A tryptophan on a β-strand was the most distinctive residue of the binding site on this YolD-like family protein from Flavobacteriales. Around it lay small nonpolar side chains, accessible backbone groups and one face of a helix.

Target sequence: MKTTTLAGTPTLIQKEDIPNLRFPKEPLQRSKDEQSILRKTLRDSMVLGNIHHRKIRIVFQDEEGIKEVRTTIWAADDRFIVLKKGVSIPVDRVVEITF

Starting sequence of the 94-residue helical minibinder: NNLSAEEYKKILDQLLIKIMDGSMRILKMMNLGVSKKEIKKAVREIKKELEKFEQKFAKKIAKRFMRILKRFVKSGDADSFNRKFVRLIREAAQ

Predicted starting complex, target first:
């Protein structure tokens, strides 16, 4: 996923703050290629986080703006990313994932 | 059943960590081609660890996880396991 927004610097938050966020139902626009790259990135991120205990940087957009969290991805399906301690983020709202 | 929200959250966090640890152990063993016999032994050990949780809600979550895990060991269907695991964790965290 790569929109060249670069509008604002993401606000770093703790994963414990995510349940307090509100996410619009409207998905972020992504091409088919961006969707495929995101799916592969999520799979790779789960391996790194679960096997190698590495924190992953996840940038996402809620109703207030762009936020980032740095934590372990426990699992993900086509709708949700589940982070350490069971907190989740909608896949539809993800902007970027980096290692 | 008289747990405060804080106590409930703490026990839930501990339970989910153990469940995640168990999930990763089995995934690793299957990827390495460990025998079904050894994998089933590990499943029994995971069940024993989860049975140490005394709370009724924790036992209920553990039972669901063990069912999902046993099906995964049988089928090898990682996509089905992942979808059910995500659903379990999200419902438990609500």
């Amino acid at each position: 996923m790569k929109t060249t927004t670069l509008a604002g610097t993401p606000t770093l938050i703790q994963k414990e703050d995510i349940p307090n966020l509100r996410f619009p139902k409207e998905p972020l626009q992504r091409s088919k290629d961006e969707q495929s790259i995101l799916r592969k990135t999520l799979r790779d991120s789960m391996v790194l986080g679960n096997i190698h205990h590495r924190k992953i940087r996840i940038v996402f957009q809620d109703e207030e703006g762009i936020k980032e969290v740095r934590t372990t991805i426990w699992a993900a399906d086509d709708r949700f990313i589940v982070l350490k301690k069971g907190v989740s983020i909608p896949v539809d709202r993800v902007v970027e994932i980096t290692f | 059943n008289n747990l405060s929200a804080e106590e409930y959250k703490k026990i839930l966090d501990q339970l989910l960590i153990k469940i995640m640890d168990g999930s990763m152990r089995i995934l690793k063993m299957m990827n390495l081609g460990v025998s079904k016999k050894e994998i089933k032994k590990a499943v029994r050990e995971i069940k024993k660890e989860l049975e140490k949780f005394e709370q009724k809600f924790a036992k209920k979550i553990a039972k669901r996880f063990m069912r999902i895990l046993k099906r995964f060991v049988k089928s090898g269907d990682a996509d089905s396991f992942n979808r059910k695991f995500v659903r379990l964790i999200r419902e438990a965290a609500q």

All structures and changes in binding were computed, and none was measured in the laboratory.

In the starting model, the binder's first helix laid L16, I17 and M20 against that tryptophan, W74, while its fourth helix covered target A75, A76, D77, F80, V82 and S88. Each design was made from, and compared with, the best sequence so far, called the parent sequence. Mutations were carried forward only when the prediction improved.

## Design 1: I89Y

Binder I89, in helix 4, rested against target V82. Under I89Y, the interface was predicted to become far weaker. The complex could not be modelled with confidence, so the new contacts were unknown, but the aromatic ring was probably too large for the space.

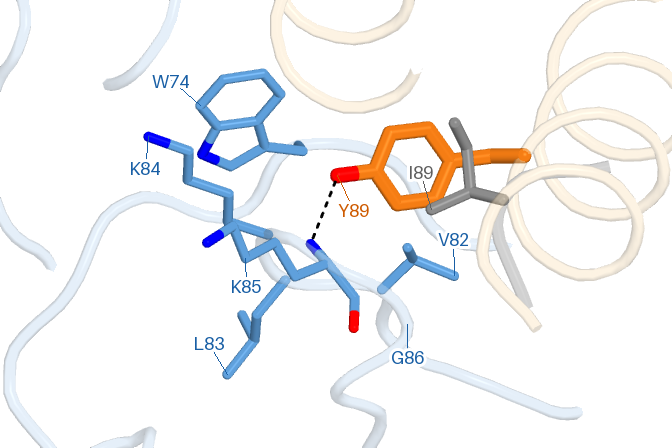
I89Y, with the old side chain in gray, the new one in orange and target residues, including W74, V82 and G86, in blue. These views use one predicted model apiece and draw its polar contacts as dashes; the text counts only contacts that most of the models share.

## Design 2: I39V

Binder I39 lay in helix 2 and made no lasting contact with the target. The I39V variant was expected to be about as able to bind as the parent sequence. Valine also stayed clear of the target, and the fold apparently tolerated the smaller side chain.

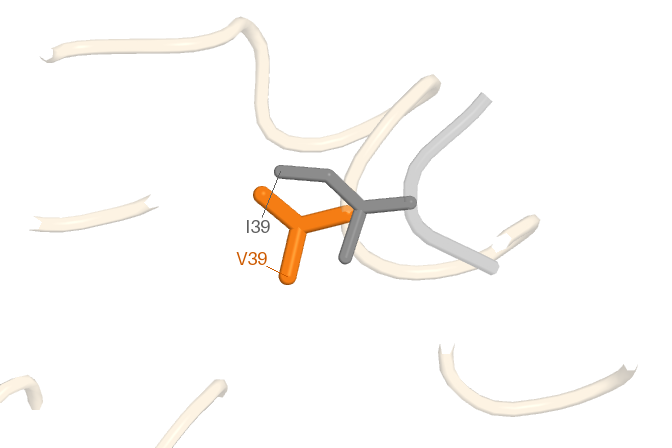
I39V, with no target residue near enough to be drawn.

## Design 3: D79Q+N82F

In binder helix 4, D79 grazed target R43, and N82 hydrogen-bonded to the backbone of target A76. In simulations of the complex, D79Q+N82F was predicted to bind less favorably than the parent sequence. No reliable pose emerged. A phenyl ring cannot replace an amide's hydrogen bond, which offered a plausible cause, although neither mutation was tested alone.

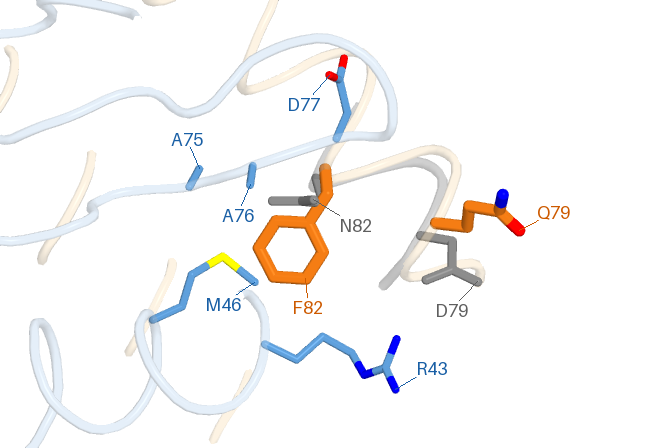
D79Q+N82F, shown with target R43, M46, A75, A76 and D77.

## Design 4: I17E

Binder I17, in helix 1, leaned on target W74. I17E made predicted binding stronger, and this design became the parent sequence. Glutamate still lay against the tryptophan, so the contacts did not explain the gain. Its charge may have suited nearby target K84, though no salt bridge was seen.

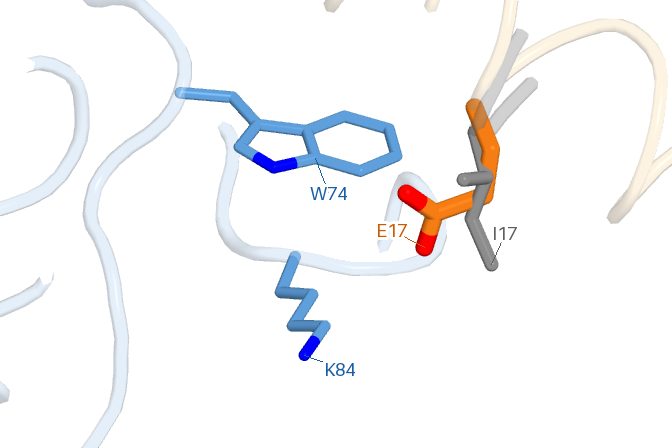
I17E, shown with target W74 and K84.

## Design 5: V86Q

Binder V86, in helix 4, nestled among target A75, A76, D77 and V82. Introducing V86Q was predicted to lower binding sharply. The binder could no longer be placed reliably. A longer, polar side chain probably fitted this largely nonpolar patch poorly, since burying an amide is costly without hydrogen-bond partners.

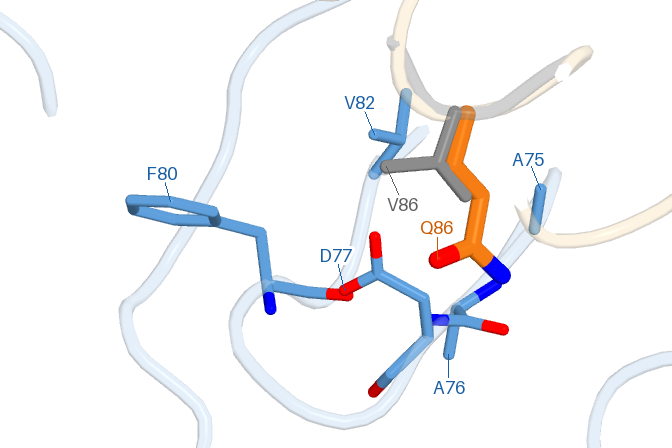
V86Q laid onto the pose of the parent sequence, with target A75, A76, D77, F80 and V82.

## Design 6: L27Q+A93R

Binder L27, in helix 1, had no steady partner, and A93, in helix 4, only brushed target G86. Under L27Q+A93R, the modelled interface became stronger, and both mutations were carried forward. Q27 remained unengaged, whereas R93 lay against G86 and hydrogen-bonded to the backbone of target K85. Arginine's reach to this backbone was a likely contributor, but the paired change left the credit uncertain.

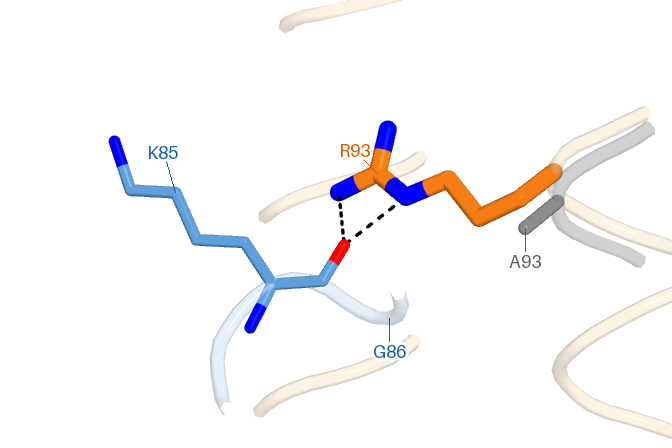
A93R, shown with target K85 and G86.

## Design 7: I89S

Binder I89 now contacted both V82 and G86 of the target. The I89S variant was predicted to leave the binder less able to bind. Serine kept only the V82 contact. Although new contacts appeared elsewhere, binder N82 lost its hydrogen bond to target A76, and binder R93 drew away from G86. Together with I89Y, this suggested a need for nonpolar bulk of moderate size.

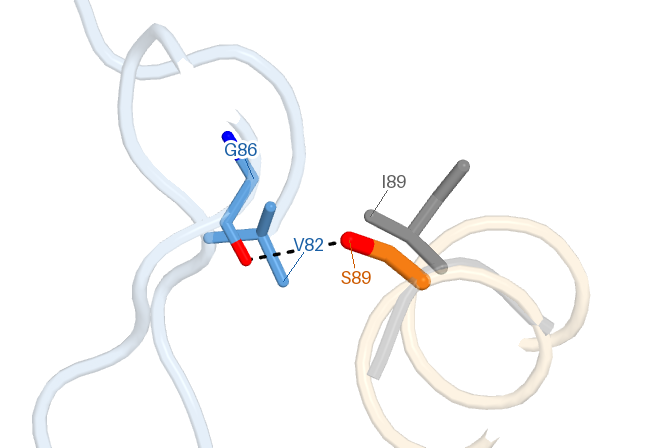
I89S, shown with target V82 and G86.

## Design 8: M24H+R90Q

Binder M24, in helix 1, touched target N50, while R90, in helix 4, lay across target F80 and S88 and hydrogen-bonded to the latter. In simulations, M24H+R90Q was computed to bind less favorably than the parent sequence.

H24 contacted target N50, I51 and H53, with hydrogen bonds to H53 and the N50 backbone. Q90 kept the F80 contact and the S88 bond but no longer packed against S88, and binder N82 lost its backbone bond. The added polar contacts apparently did not offset these losses, for which either mutation could have been responsible.

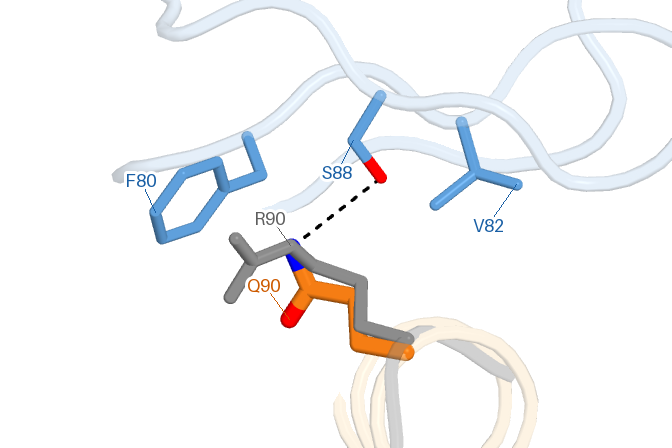
R90Q, shown with target F80, V82 and S88.

## Design 9: L16Y+M24W

In binder helix 1, L16 rested on target W74 and M24 on target N50. L16Y+M24W made computed binding weaker. Both rings touched more of the target: Y16 reached W74, K85 and G86, and W24 spread over M46, V47, N50 and I51. However, binder E17 left W74, and N82 again lost its bond to target A76. The combined bulk may have shifted the binder from its seat.

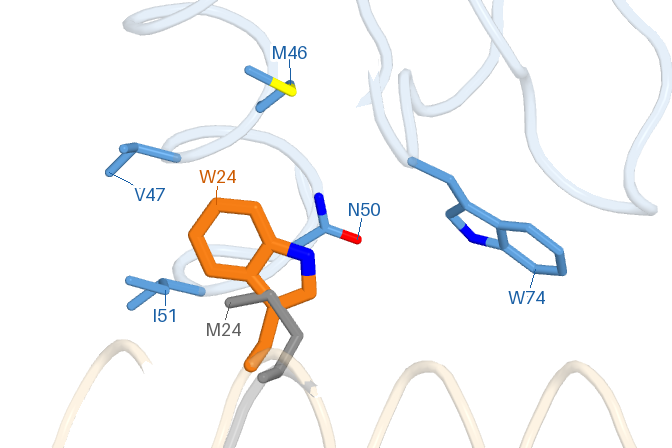
M24W, shown with target M46, V47, N50, I51 and W74.

## Design 10: M20G

Binder M20 projected from helix 1 onto target N50 and W74. Introducing M20G was predicted to raise binding greatly, and the mutation entered the parent sequence.

Glycine itself scarcely met W74, but binder M24 now packed against target T72 and W74, and binder Q27 hydrogen-bonded to the W74 backbone. Binder E17 and R93 gave up their packing on W74 and G86, respectively. Glycine usually destabilizes a helix, but here removing the side chain probably made room for the indole ring and let the neighboring residues settle closer.

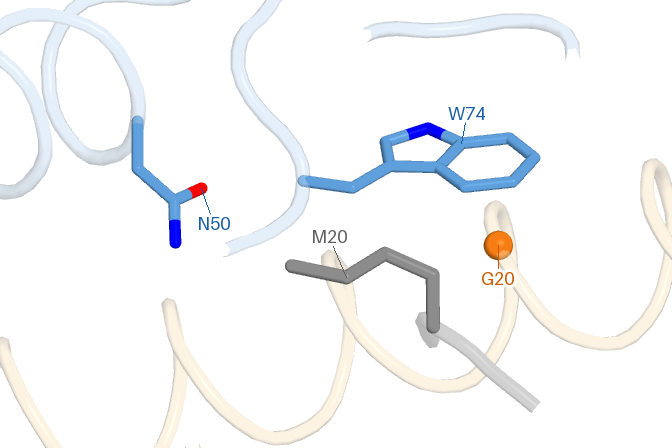
M20G, shown with target N50 and W74.

## Design 11: G20A

Binder G20 made only glancing contact with target W74. Under G20A, the predicted interface became weaker. The added methyl group pressed on W74 and binder E17 regained its contact there, but Q27 lost its backbone bond, and binder N31 and N82 stopped packing against target I51 and A75, respectively. Even a methyl group seemed enough to prop the helix away, as methionine presumably had.

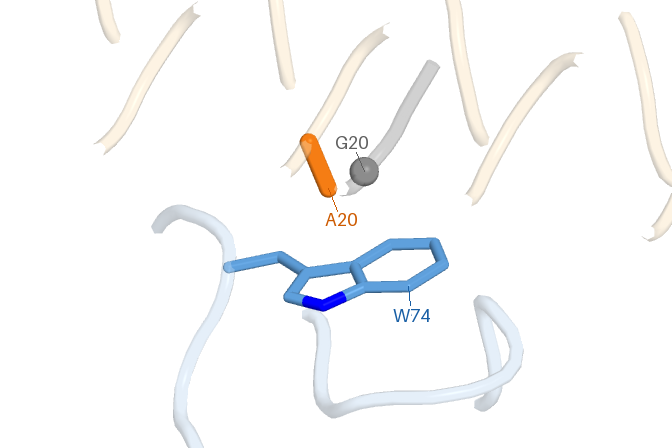
G20A, shown with target W74.

## Design 12: V86I+R93Y

Binder V86 sat among target A75, A76, D77 and V82, and R93 bonded to the backbone of target K85. The V86I+R93Y variant was expected to be less able to bind. I86 kept the same neighbors, and Y93 retained the K85 bond while touching G86. Yet binder N82 lost its bond to A76, and R90 its packing on target S88. Extra bulk at either position may have nudged helix 4.

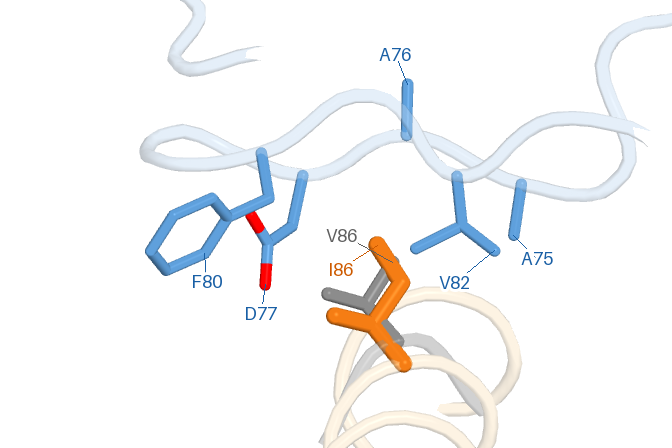
V86I, shown with target A75, A76, D77, F80 and V82.

## Design 13: D79T+I89Q

Binder D79 had no persistent contact in this parent sequence, while I89 lay against target V82 and G86. In simulations, D79T+I89Q was predicted to bind less favorably. T79 remained free, Q89 touched target W74 and V82, and binder K28 and N31 gained hydrogen bonds to target N50. Burial of a polar amide was the likelier cause, consistent with the earlier mutations at position 89, although D79T could not be excluded.

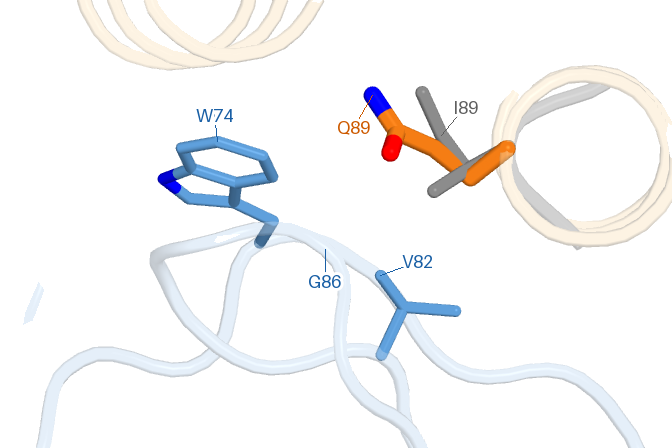
I89Q, shown with target W74, V82 and G86.

## Design 14: R83I

Binder R83, in helix 4, only skimmed target D77. R83I made predicted binding essentially no different, and it was not retained. Isoleucine touched D77 just as lightly, suggesting that the opposite charges had contributed little despite their proximity.

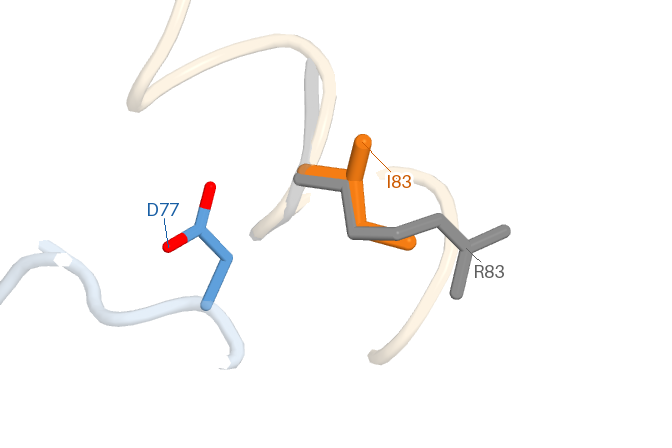
R83I, shown with target D77.

## Design 15: R83M

The same binder arginine, in marginal contact with target D77, was next changed to methionine. Introducing R83M was predicted to leave binding intact, and the parent sequence stood. Methionine also hardly reached D77. With charged, branched and flexible nonpolar side chains faring alike, position 83 appeared peripheral.

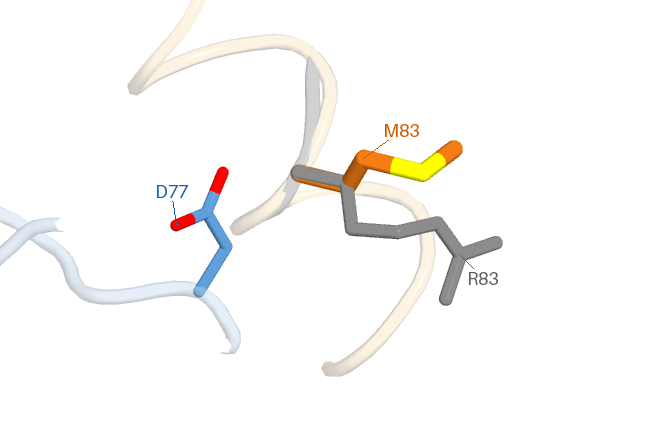
R83M, shown with target D77.

## Design 16: Q27L

Binder Q27 hydrogen-bonded to the backbone of target W74. Under Q27L, which restored the starting residue, the modelled interface became neither clearly stronger nor weaker, so glutamine stayed. Leucine merely grazed target N50 and W74, and binder N82 lost its packing on target A75. The hydrogen bond was probably worth little overall, perhaps because it replaced similar bonds to water.

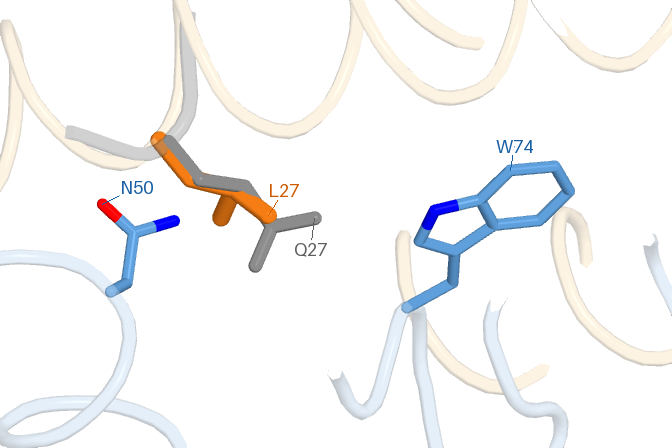
Q27L, shown with target N50 and W74.

## Design 17: K28H

Binder K28, in helix 1, lay against target I51. The K28H variant was expected to be about as able to bind as the parent sequence and was not adopted. H28 kept the I51 contact, reached target H53 and hydrogen-bonded with target N50, as did binder N31. Once again, extra polar contacts near N50 brought no predicted advantage, possibly because water competed for these groups.

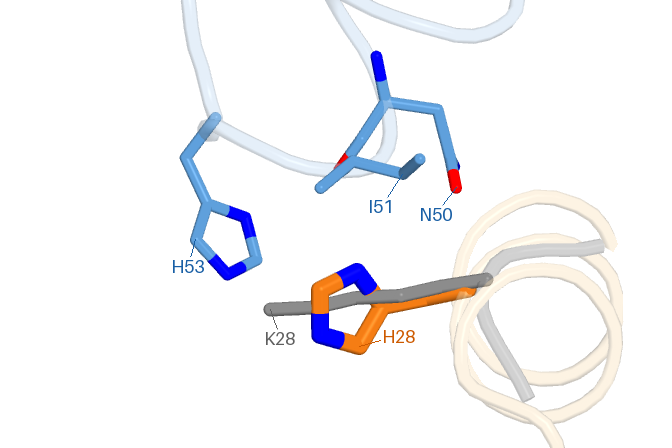
K28H, shown with target N50, I51 and H53.

## The preferred sequence and its interface

The best design overall was design 10, which carried I17E+M20G+L27Q+A93R. It was predicted to bind far better than the starting sequence, and its interface was modelled with confidence.

Final sequence: NNLSAEEYKKILDQLLEKIGDGSMRIQKMMNLGVSKKEIKKAVREIKKELEKFEQKFAKKIAKRFMRILKRFVKSGDADSFNRKFVRLIREARQ

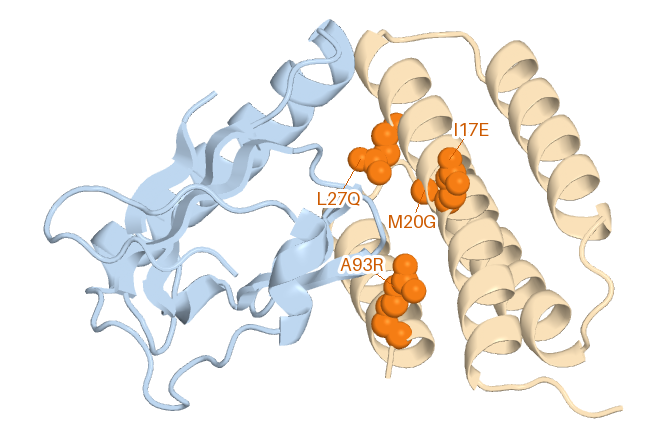
The whole final complex, with the target in pale blue, the binder in pale orange and the side chains that differ from the start as orange spheres.

Above all, the predictions favored a binder that left room for target W74. On helix 1, this meant glycine at position 20, with L16 and M24 packing around the ring and glutamate preferred to isoleucine at position 17. Farther along, binder K28, N31 and L32 met the target helix at I51.

On helix 4, the predictions favored compact aliphatic side chains, V86 and I89, over the patch around target V82. Polar binder residues flanked them: the N82 amide bonded to the target's A76 backbone, and the long arginines R90 and R93 reached target S88 and the K85 backbone. Support for these polar residues, as for L16 and M24, came only from contacts and paired mutations. Binder positions 27, 28, 39 and 83 tolerated the changes tried.

The predictions disfavored even a small side chain at position 20, glutamine at 86, and tyrosine or polar residues at 89, along with paired aromatic mutations at 16 and 24. Added contacts were no guarantee of better predicted binding, especially when they came at the expense of the hydrogen bond between binder N82 and the target backbone.